# Side-chain recognition between a minibinder and a DUF6916 protein

The target is a DUF6916 domain-containing protein from Methylococcaceae.

Target sequence: MTTTLDFFTPHLDTVFTAVLDGDLLFPLTLFEAGALPSHPYPGQVRAPFQLRFRGENTIFLHQRIHRLRHEALGELEIFLVPIGEEAGRFIYQAVYN

Starting binder sequence: GVSEETIEKLVEKIKELFKEFGIDIDYIEKEVEYKPSPNFAYVVYVRAAEEKDSKIYYNGAVGFDENLEIVEFNFVEMRQ

In silico complex, binder last:
């Protein structure tokens, strides 16, 4: 099963809840989902895309695979990389190659 | 823990994966977790580059099944 951009685009501006240690629930908002420039390689099975999530700066999520829960998509494991901070919120990127 | 032999096999498969992208990785930092789940048996977090002190690095995670075959991977290109 290959995850594609279209799996996420219907859910822009919705909450993906990170499940942290001790079952602490921390909301992230998916605020960007878009295609990336193609960098062809042998065996490529999908058009590359990226997602951006933001969360309050009360908790910093380190670079790792996080468990996220979404009311429509269920439980997902997404590799999130912190890429910056805007207006009191940390910004995280996921890239699907 | 995960044996050194298993870690070496996982790292070799990750380098082969990068070669499919046209990238010859010669510097790699890794953390290996054995974490059986519906999606993966092993997860390897990597910070990889063509050479130490490269301006371009790849931060990522590679998921493997119990047979040490890649089932999913995600990388982010970073600059330093």
């Amino acid at each position: 099963m290959t995850t594609t951009l279209d799996f996420f685009t219907p859910h822009l501006d919705t909450v993906f809840t990170a499940v942290l240690d001790g079952d602490l629930l921390f909301p992230l908002t998916l605020f960007e989902a878009g295609a990336l420039p193609s960098h062809p390689y042998p065996g490529q099975v999908r058009a590359p895309f990226q997602l951006r999530f933001r969360g309050e700066n009360t908790i910093f999520l380190h670079q790792r695979i996080h468990r996220l829960r979404h009311e429509a998509l269920g439980e997902l494991e997404i590799f999130l990389v912190p890429i910056g901070e805007e207006a009191g919120r940390f910004i995280y990127q996921a890239v699907y190659n | 823990g995960v044996s050194e032999e298993t870690i070496e096999k996982l790292v070799e498969k990750i380098k082969e994966l990068f070669k499919e992208f046209g990238i010859d990785i010669d510097y790699i930092e890794k953390e290996v977790e054995y974490k059986p789940s519906p999606n993966f048996a092993y997860v390897v977090y990597v910070r990889a580059a063509e050479e130490k002190d490269s301006k371009i690095y790849y931060n990522g995670a590679v998921g493997f099944d119990e047979n040490l075959e890649i089932v999913e991977f995600n990388f982010v290109e970073m600059r330093q």

All structures and binding outcomes described here are computed predictions, not measurements.

## Strand 4 and the loop facing target E77

The first step makes two substitutions in the binder's strand 4, F to W at position 75 and M to R at position 78. Per the model, binding moves upward relative to the starting design. F75 only grazes target V95 and N97, whereas W75 forms a hydrogen bond to N97 through its backbone. M78 rests against target V81, while R78 merely brushes Q63, V81 and P82. Elsewhere, binder S37 gains a hydrogen bond to target E77. Neither substitution can be credited alone, and both enter the running best.

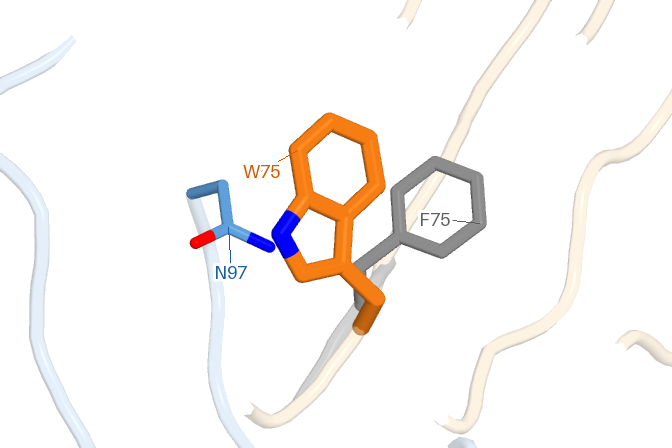
F to W at position 75 beside target N97, with the old side chain in gray, the new one in orange and the target in blue. In every panel, a dashed line is a polar contact in that particular model; a bond that most other predictions lack is treated as absent in the text.

If S to K at position 37 is introduced, the predicted verdict for binding is impairment. The serine in this binder loop is hydrogen bonded to target E77, and with lysine the binder cannot be placed reliably. Opposite charges might be expected to attract, but the long lysine probably cannot reproduce the close approach of a small hydroxyl group. S37 stays.

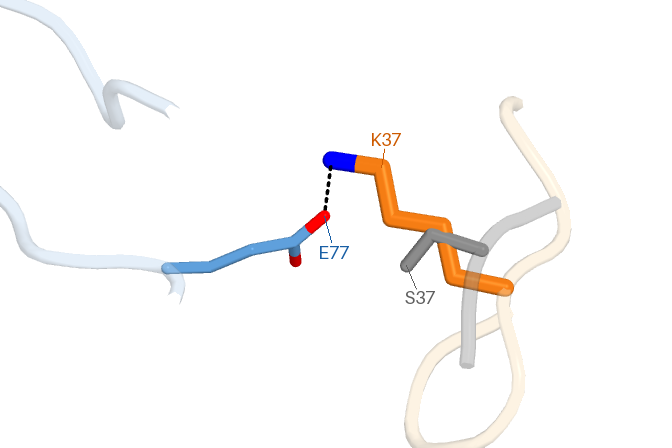
S to K at position 37, with target E77.

## Strand 2 and helix 1

Y to S at position 45, when placed in the running best, shifts predicted binding very unfavorably. From strand 2, the tyrosine lies against target R64, I65 and F79 and forms a hydrogen bond to the backbone of I65. The serine variant has no dependable bound arrangement. Serine keeps a hydroxyl, but it presumably lacks both the reach to deliver it and the ring to cover this largely nonpolar patch. Y45 is retained.

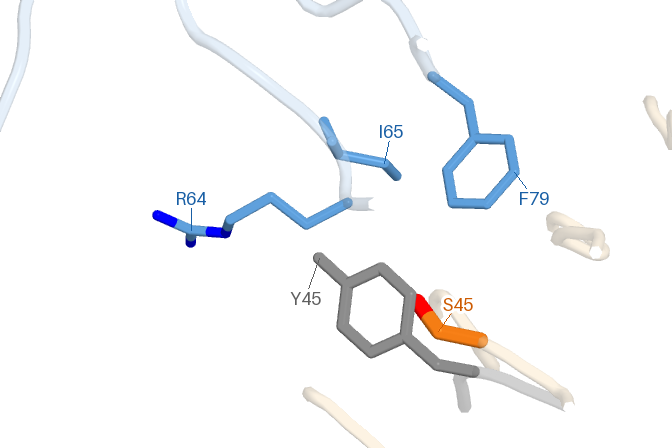
Y to S at position 45, with target R64, I65 and F79.

Per the model, binding after E to P at position 20 moves upward relative to the running best. The glutamate in helix 1 has only glancing contact with target Y41 and P42, and the proline just skims Y41. The new interaction lies elsewhere, in a hydrogen bond from the backbone of binder F73 to target R46. Proline restricts the backbone and often bends a helix, so it may help indirectly by altering how the binder sits. P20 is carried forward.

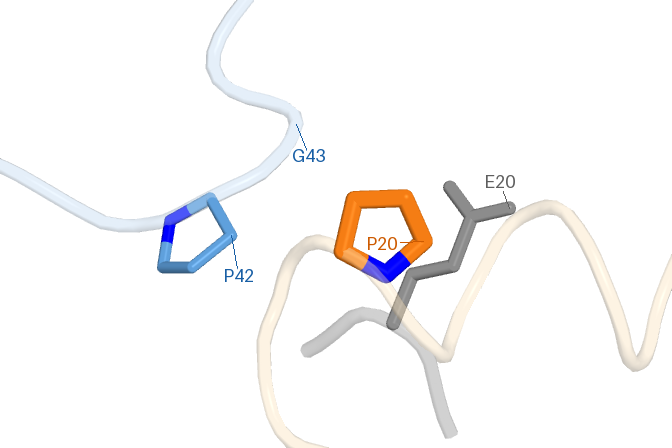
E to P at position 20, with target P42 and G43.

## The polar side chains of strand 4

If E to R at position 72 is introduced, the computed verdict is severe impairment. E72 forms a salt bridge with target R46, whereas the arginine bonds to the backbone of target E77. Binder E31 gains a salt bridge with target R64, but the hydrogen bonds from binder S37 to target E77 and from binder F73 to target R46 disappear. A positive charge in place of the partner of R46 probably unsettles this region, and the substitution is dropped.

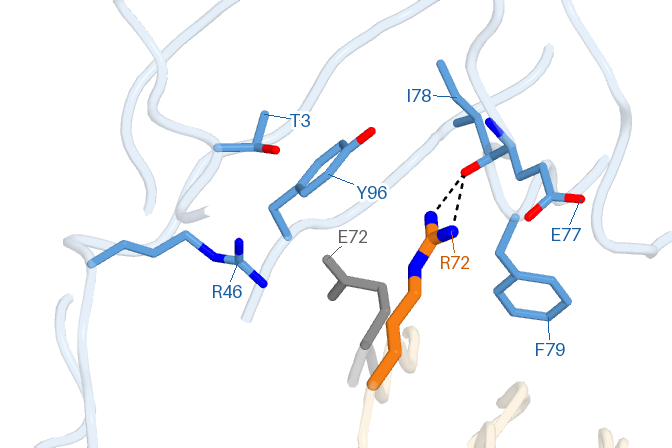
E to R at position 72, with target residues including R46, E77 and Y96.

E to D at position 72 and N to I at position 74, placed together in the running best, shift modelled binding sharply for the worse. Beforehand, E72 pairs with target R46, while N74 leans on target F79 and forms a hydrogen bond to the backbone of V95. Afterward, the binder's placement is uncertain. Aspartate keeps the charge with less reach, and the isoleucine side chain cannot form hydrogen bonds. Either could be responsible, and neither is kept.

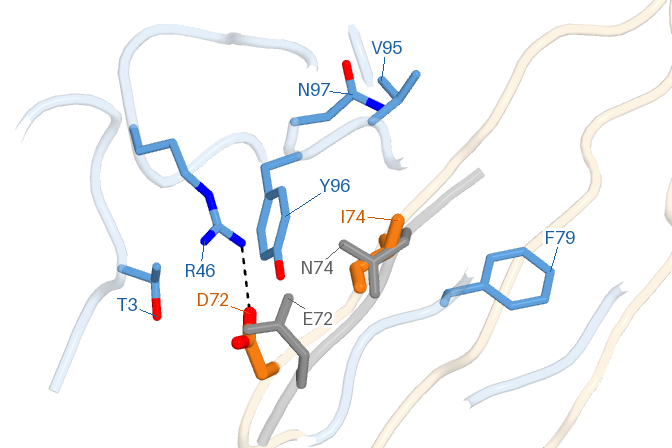
E to D at position 72 and N to I at position 74, with target residues including R46, F79 and V95.

## The sheet facing target Q63 to I65

Per the model, binding after Y to F at position 45 moves steeply downward. Phenylalanine preserves the ring that meets target R64, I65 and F79, but lacks the hydroxyl that bonds to the I65 backbone, and no trustworthy complex emerges. Taken with the serine result, this suggests that the site needs ring and hydroxyl together, the ring holding the polar group at the required distance. The running best keeps Y45.

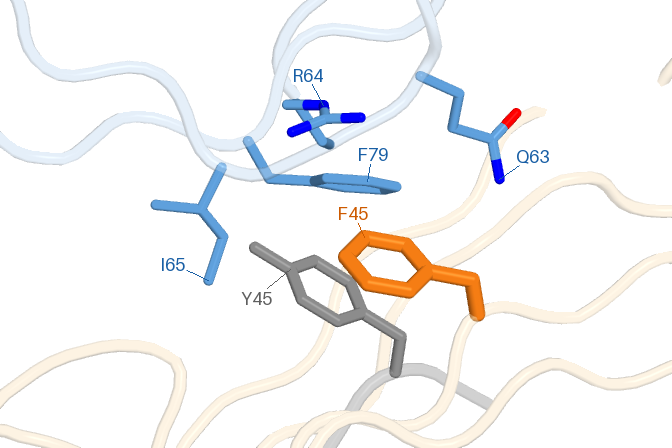
Y to F at position 45, with target Q63, R64, I65 and F79.

If N to D at position 59 and V to I at position 71 are introduced, the expected verdict is improvement. In the running best, N59 on strand 3 simply touches target Q63. D59 keeps that contact and adds a hydrogen bond, and binder R78 now bonds to Q63 as well. Position 71 has no persistent target contact with either side chain. A carboxylate is a good acceptor for a glutamine amide, which makes D59 a plausible contributor, although the step does not separate the substitutions. Both are adopted.

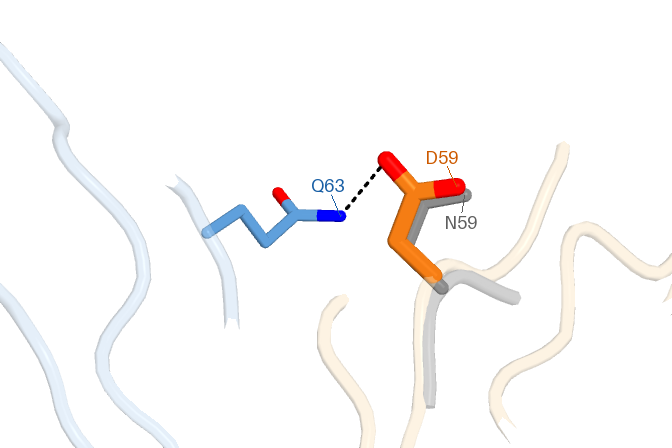
N to D at position 59, with target Q63.

## Helix 1 and strand 3

P to L at position 20, when placed in the running best, produces a large unfavorable shift in predicted binding. The proline by now sits against target Y41, while leucine meets P42 instead. Binder N74 gains contact with target V95, but binder F73 loses its backbone bond to target R46, and binder W75 loses its backbone bond and close fit to target N97. Position 20 thus appears to influence how strand 4 is seated. P20 remains.

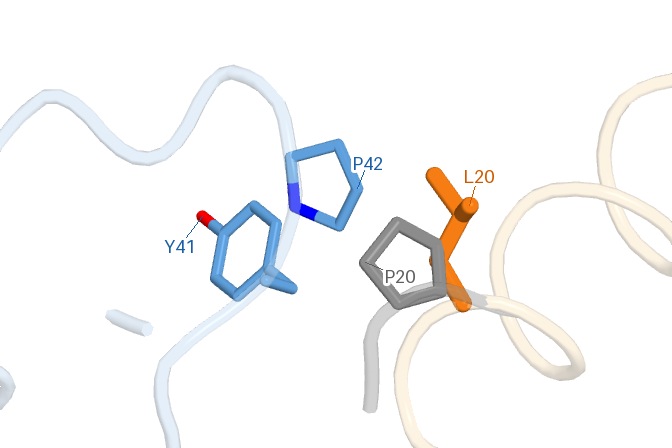
P to L at position 20, with target Y41 and P42.

Per the model, binding after D to E at position 59 falls far below that of the running best. Glutamate still touches target Q63 and bonds to it, so the local contacts look unchanged. Along strand 4, however, binder F73 and N74 lose their hydrogen bonds to target R46 and V95, and binder W75 no longer nestles against target N97. Accommodating an extra methylene group may displace the binder's sheet. D59 is retained.

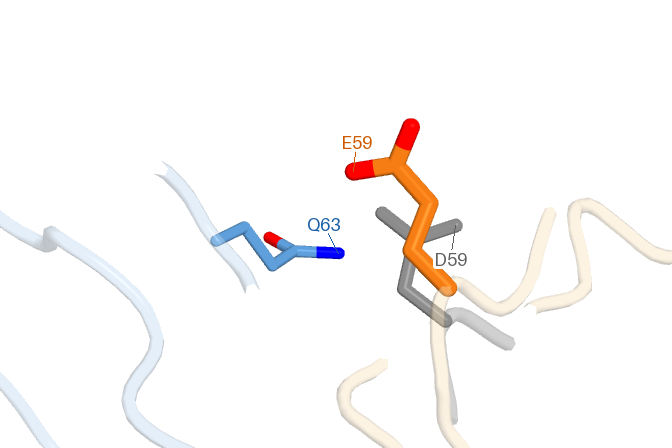
D to E at position 59, with target Q63.

If L to M at position 17 is introduced, the predicted verdict is improvement. Neither side chain at this helix 1 position makes lasting contact with the target, so the contacts do not explain the gain. The more flexible methionine might fit better within the binder itself. M17 joins the running best.

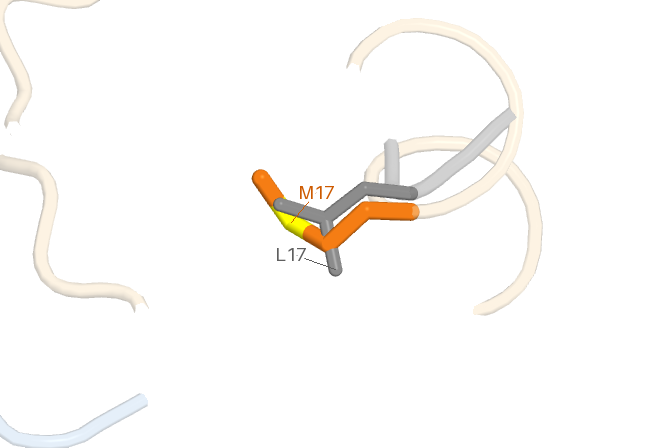
L to M at position 17, with no target residue near enough to be drawn.

D to Q at position 59, when placed in the running best, shifts computed binding strongly for the worse. Glutamine stays in contact with target Q63 but loses the hydrogen bond, and binder N74 loses its bond to the backbone of target V95. Glutamate and glutamine differ in charge yet both fare poorly, which points to their extra length as the shared problem. D59 stays.

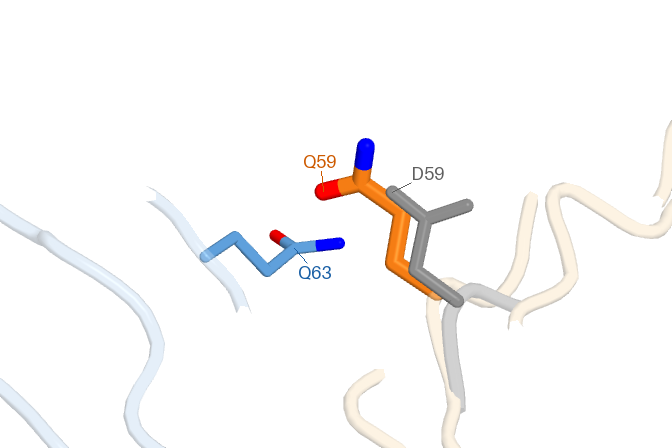
D to Q at position 59, with target Q63.

## The aromatic residues facing target I65 and N97

Per the model, binding after Y to I at position 45 and W to S at position 75 moves far downward. Y45 covers the target patch around I65 and bonds to its backbone, while W75 now lies against target N97 and bonds to it through both backbone and side chain. With both rings removed, the binder finds no convincing position. The damage cannot be apportioned from this step, and both substitutions are discarded.

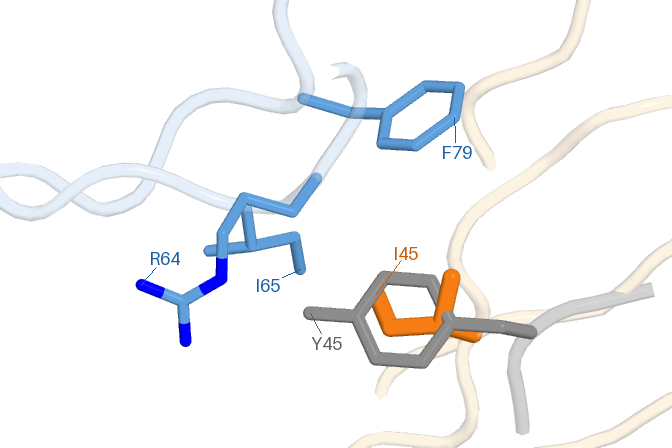
Y to I at position 45, with target R64, I65 and F79.

If F to L at position 21 is introduced, the modelled verdict is substantial impairment. From helix 1, F21 spans target Y41 and N97, whereas leucine reaches only Y41. The backbone bond from binder F73 to target R46 is also lost. The broad ring seems to bridge the target's loop and its chain end in a way that a smaller aliphatic group cannot. F21 is kept.

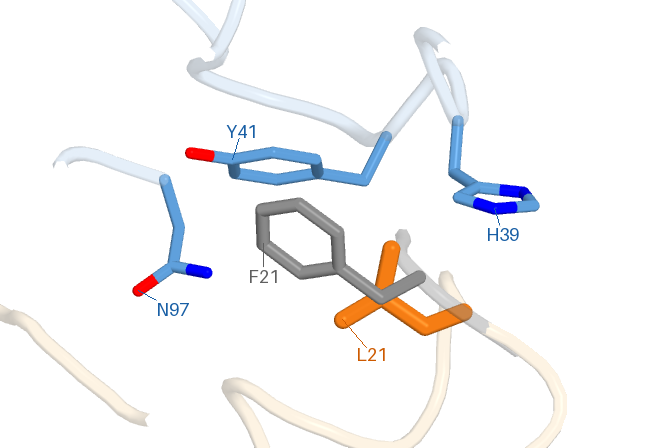
F to L at position 21, with target H39, Y41 and N97.

Y to I at position 45, placed alone in the running best, shifts predicted binding very unfavorably. Isoleucine only grazes target I65, giving up the tyrosine's hydrogen bond and its contacts with R64 and F79. Binder P20 and D59 lose their snug contacts with target Y41 and Q63, and binder N74 loses its bond to target V95. This substitution is therefore damaging even with W75 intact, and the scattered losses suggest that Y45 anchors the whole interface. The tyrosine stays.

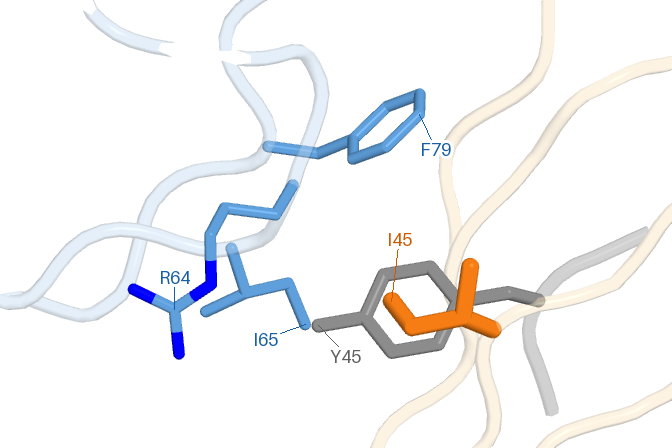
Y to I at position 45, shown beside target R64, I65 and F79.

Per the model, binding after I to V at position 71 and W to Y at position 75 drops steeply. Either residue at position 71 only brushes target M1. Y75 keeps the backbone bond and surface contact with target N97, but lacks the side-chain hydrogen bond made by tryptophan. Binder F73 also loses its bond to target R46 and its contact with N97. The pair alone does not show which substitution is at fault, and neither is adopted.

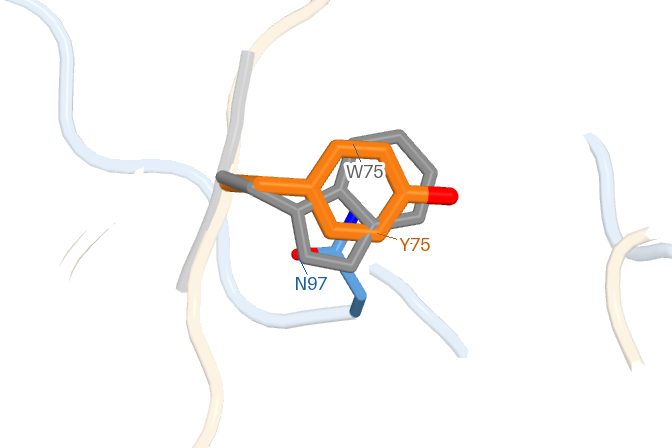
W to Y at position 75, with target N97.

If W to Y at position 75 is introduced by itself, the predicted verdict is again severe impairment. Tyrosine still touches target N97 and keeps the backbone bond, but the side-chain bond disappears, as does the contact between binder F73 and N97. The loss thus needs no change at position 71. The indole NH of tryptophan probably offers a geometry that the tyrosine hydroxyl cannot match, and W75 is retained.

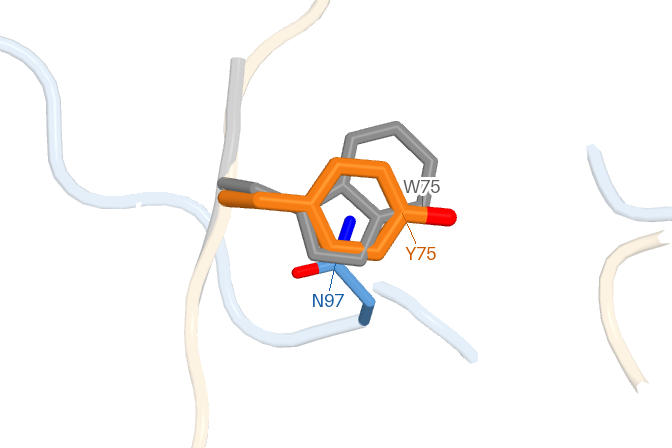
W to Y at position 75, shown beside target N97.

## The interface as a whole

The overall best design carries M17, P20, D59, I71, W75 and R78. It is predicted to bind far better than the starting design, and its interface is modelled with confidence.

Final binder sequence: GVSEETIEKLVEKIKEMFKPFGIDIDYIEKEVEYKPSPNFAYVVYVRAAEEKDSKIYYDGAVGFDENLEIIEFNWVERRQ

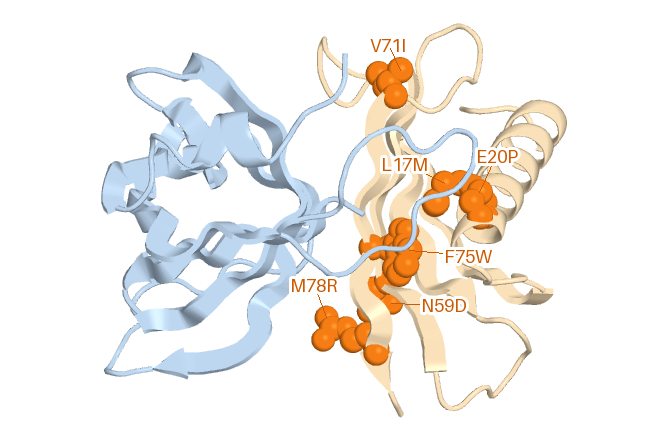
The whole final complex, with the target in pale blue, the binder in pale orange and the side chains that differ from the start as orange spheres.

The predictions favor aromatic side chains that combine surface coverage with a well-placed hydrogen bond: tyrosine at binder position 45 for the patch around target I65, and tryptophan at 75 for target N97. In helix 1, they favor phenylalanine at 21 to span target Y41 and N97, proline at 20 and, for no evident interfacial reason, methionine at 17. Binder V43, A61 and V76 supply nonpolar contact across target I65, F79, V81 and V95, although alternatives there are untested.

Among the binder's polar positions, the predictions favor glutamate at 72 for target R46, a short aspartate at 59 for Q63 and serine at 37 for E77. Asparagine at 74 bonds to the target's V95 backbone, but its contribution is not isolated. The changes to avoid are reversing the charge at 72, lengthening the side chain at 37 or 59, and treating similar hydrophobic or aromatic residues as interchangeable at 21, 45 and 75.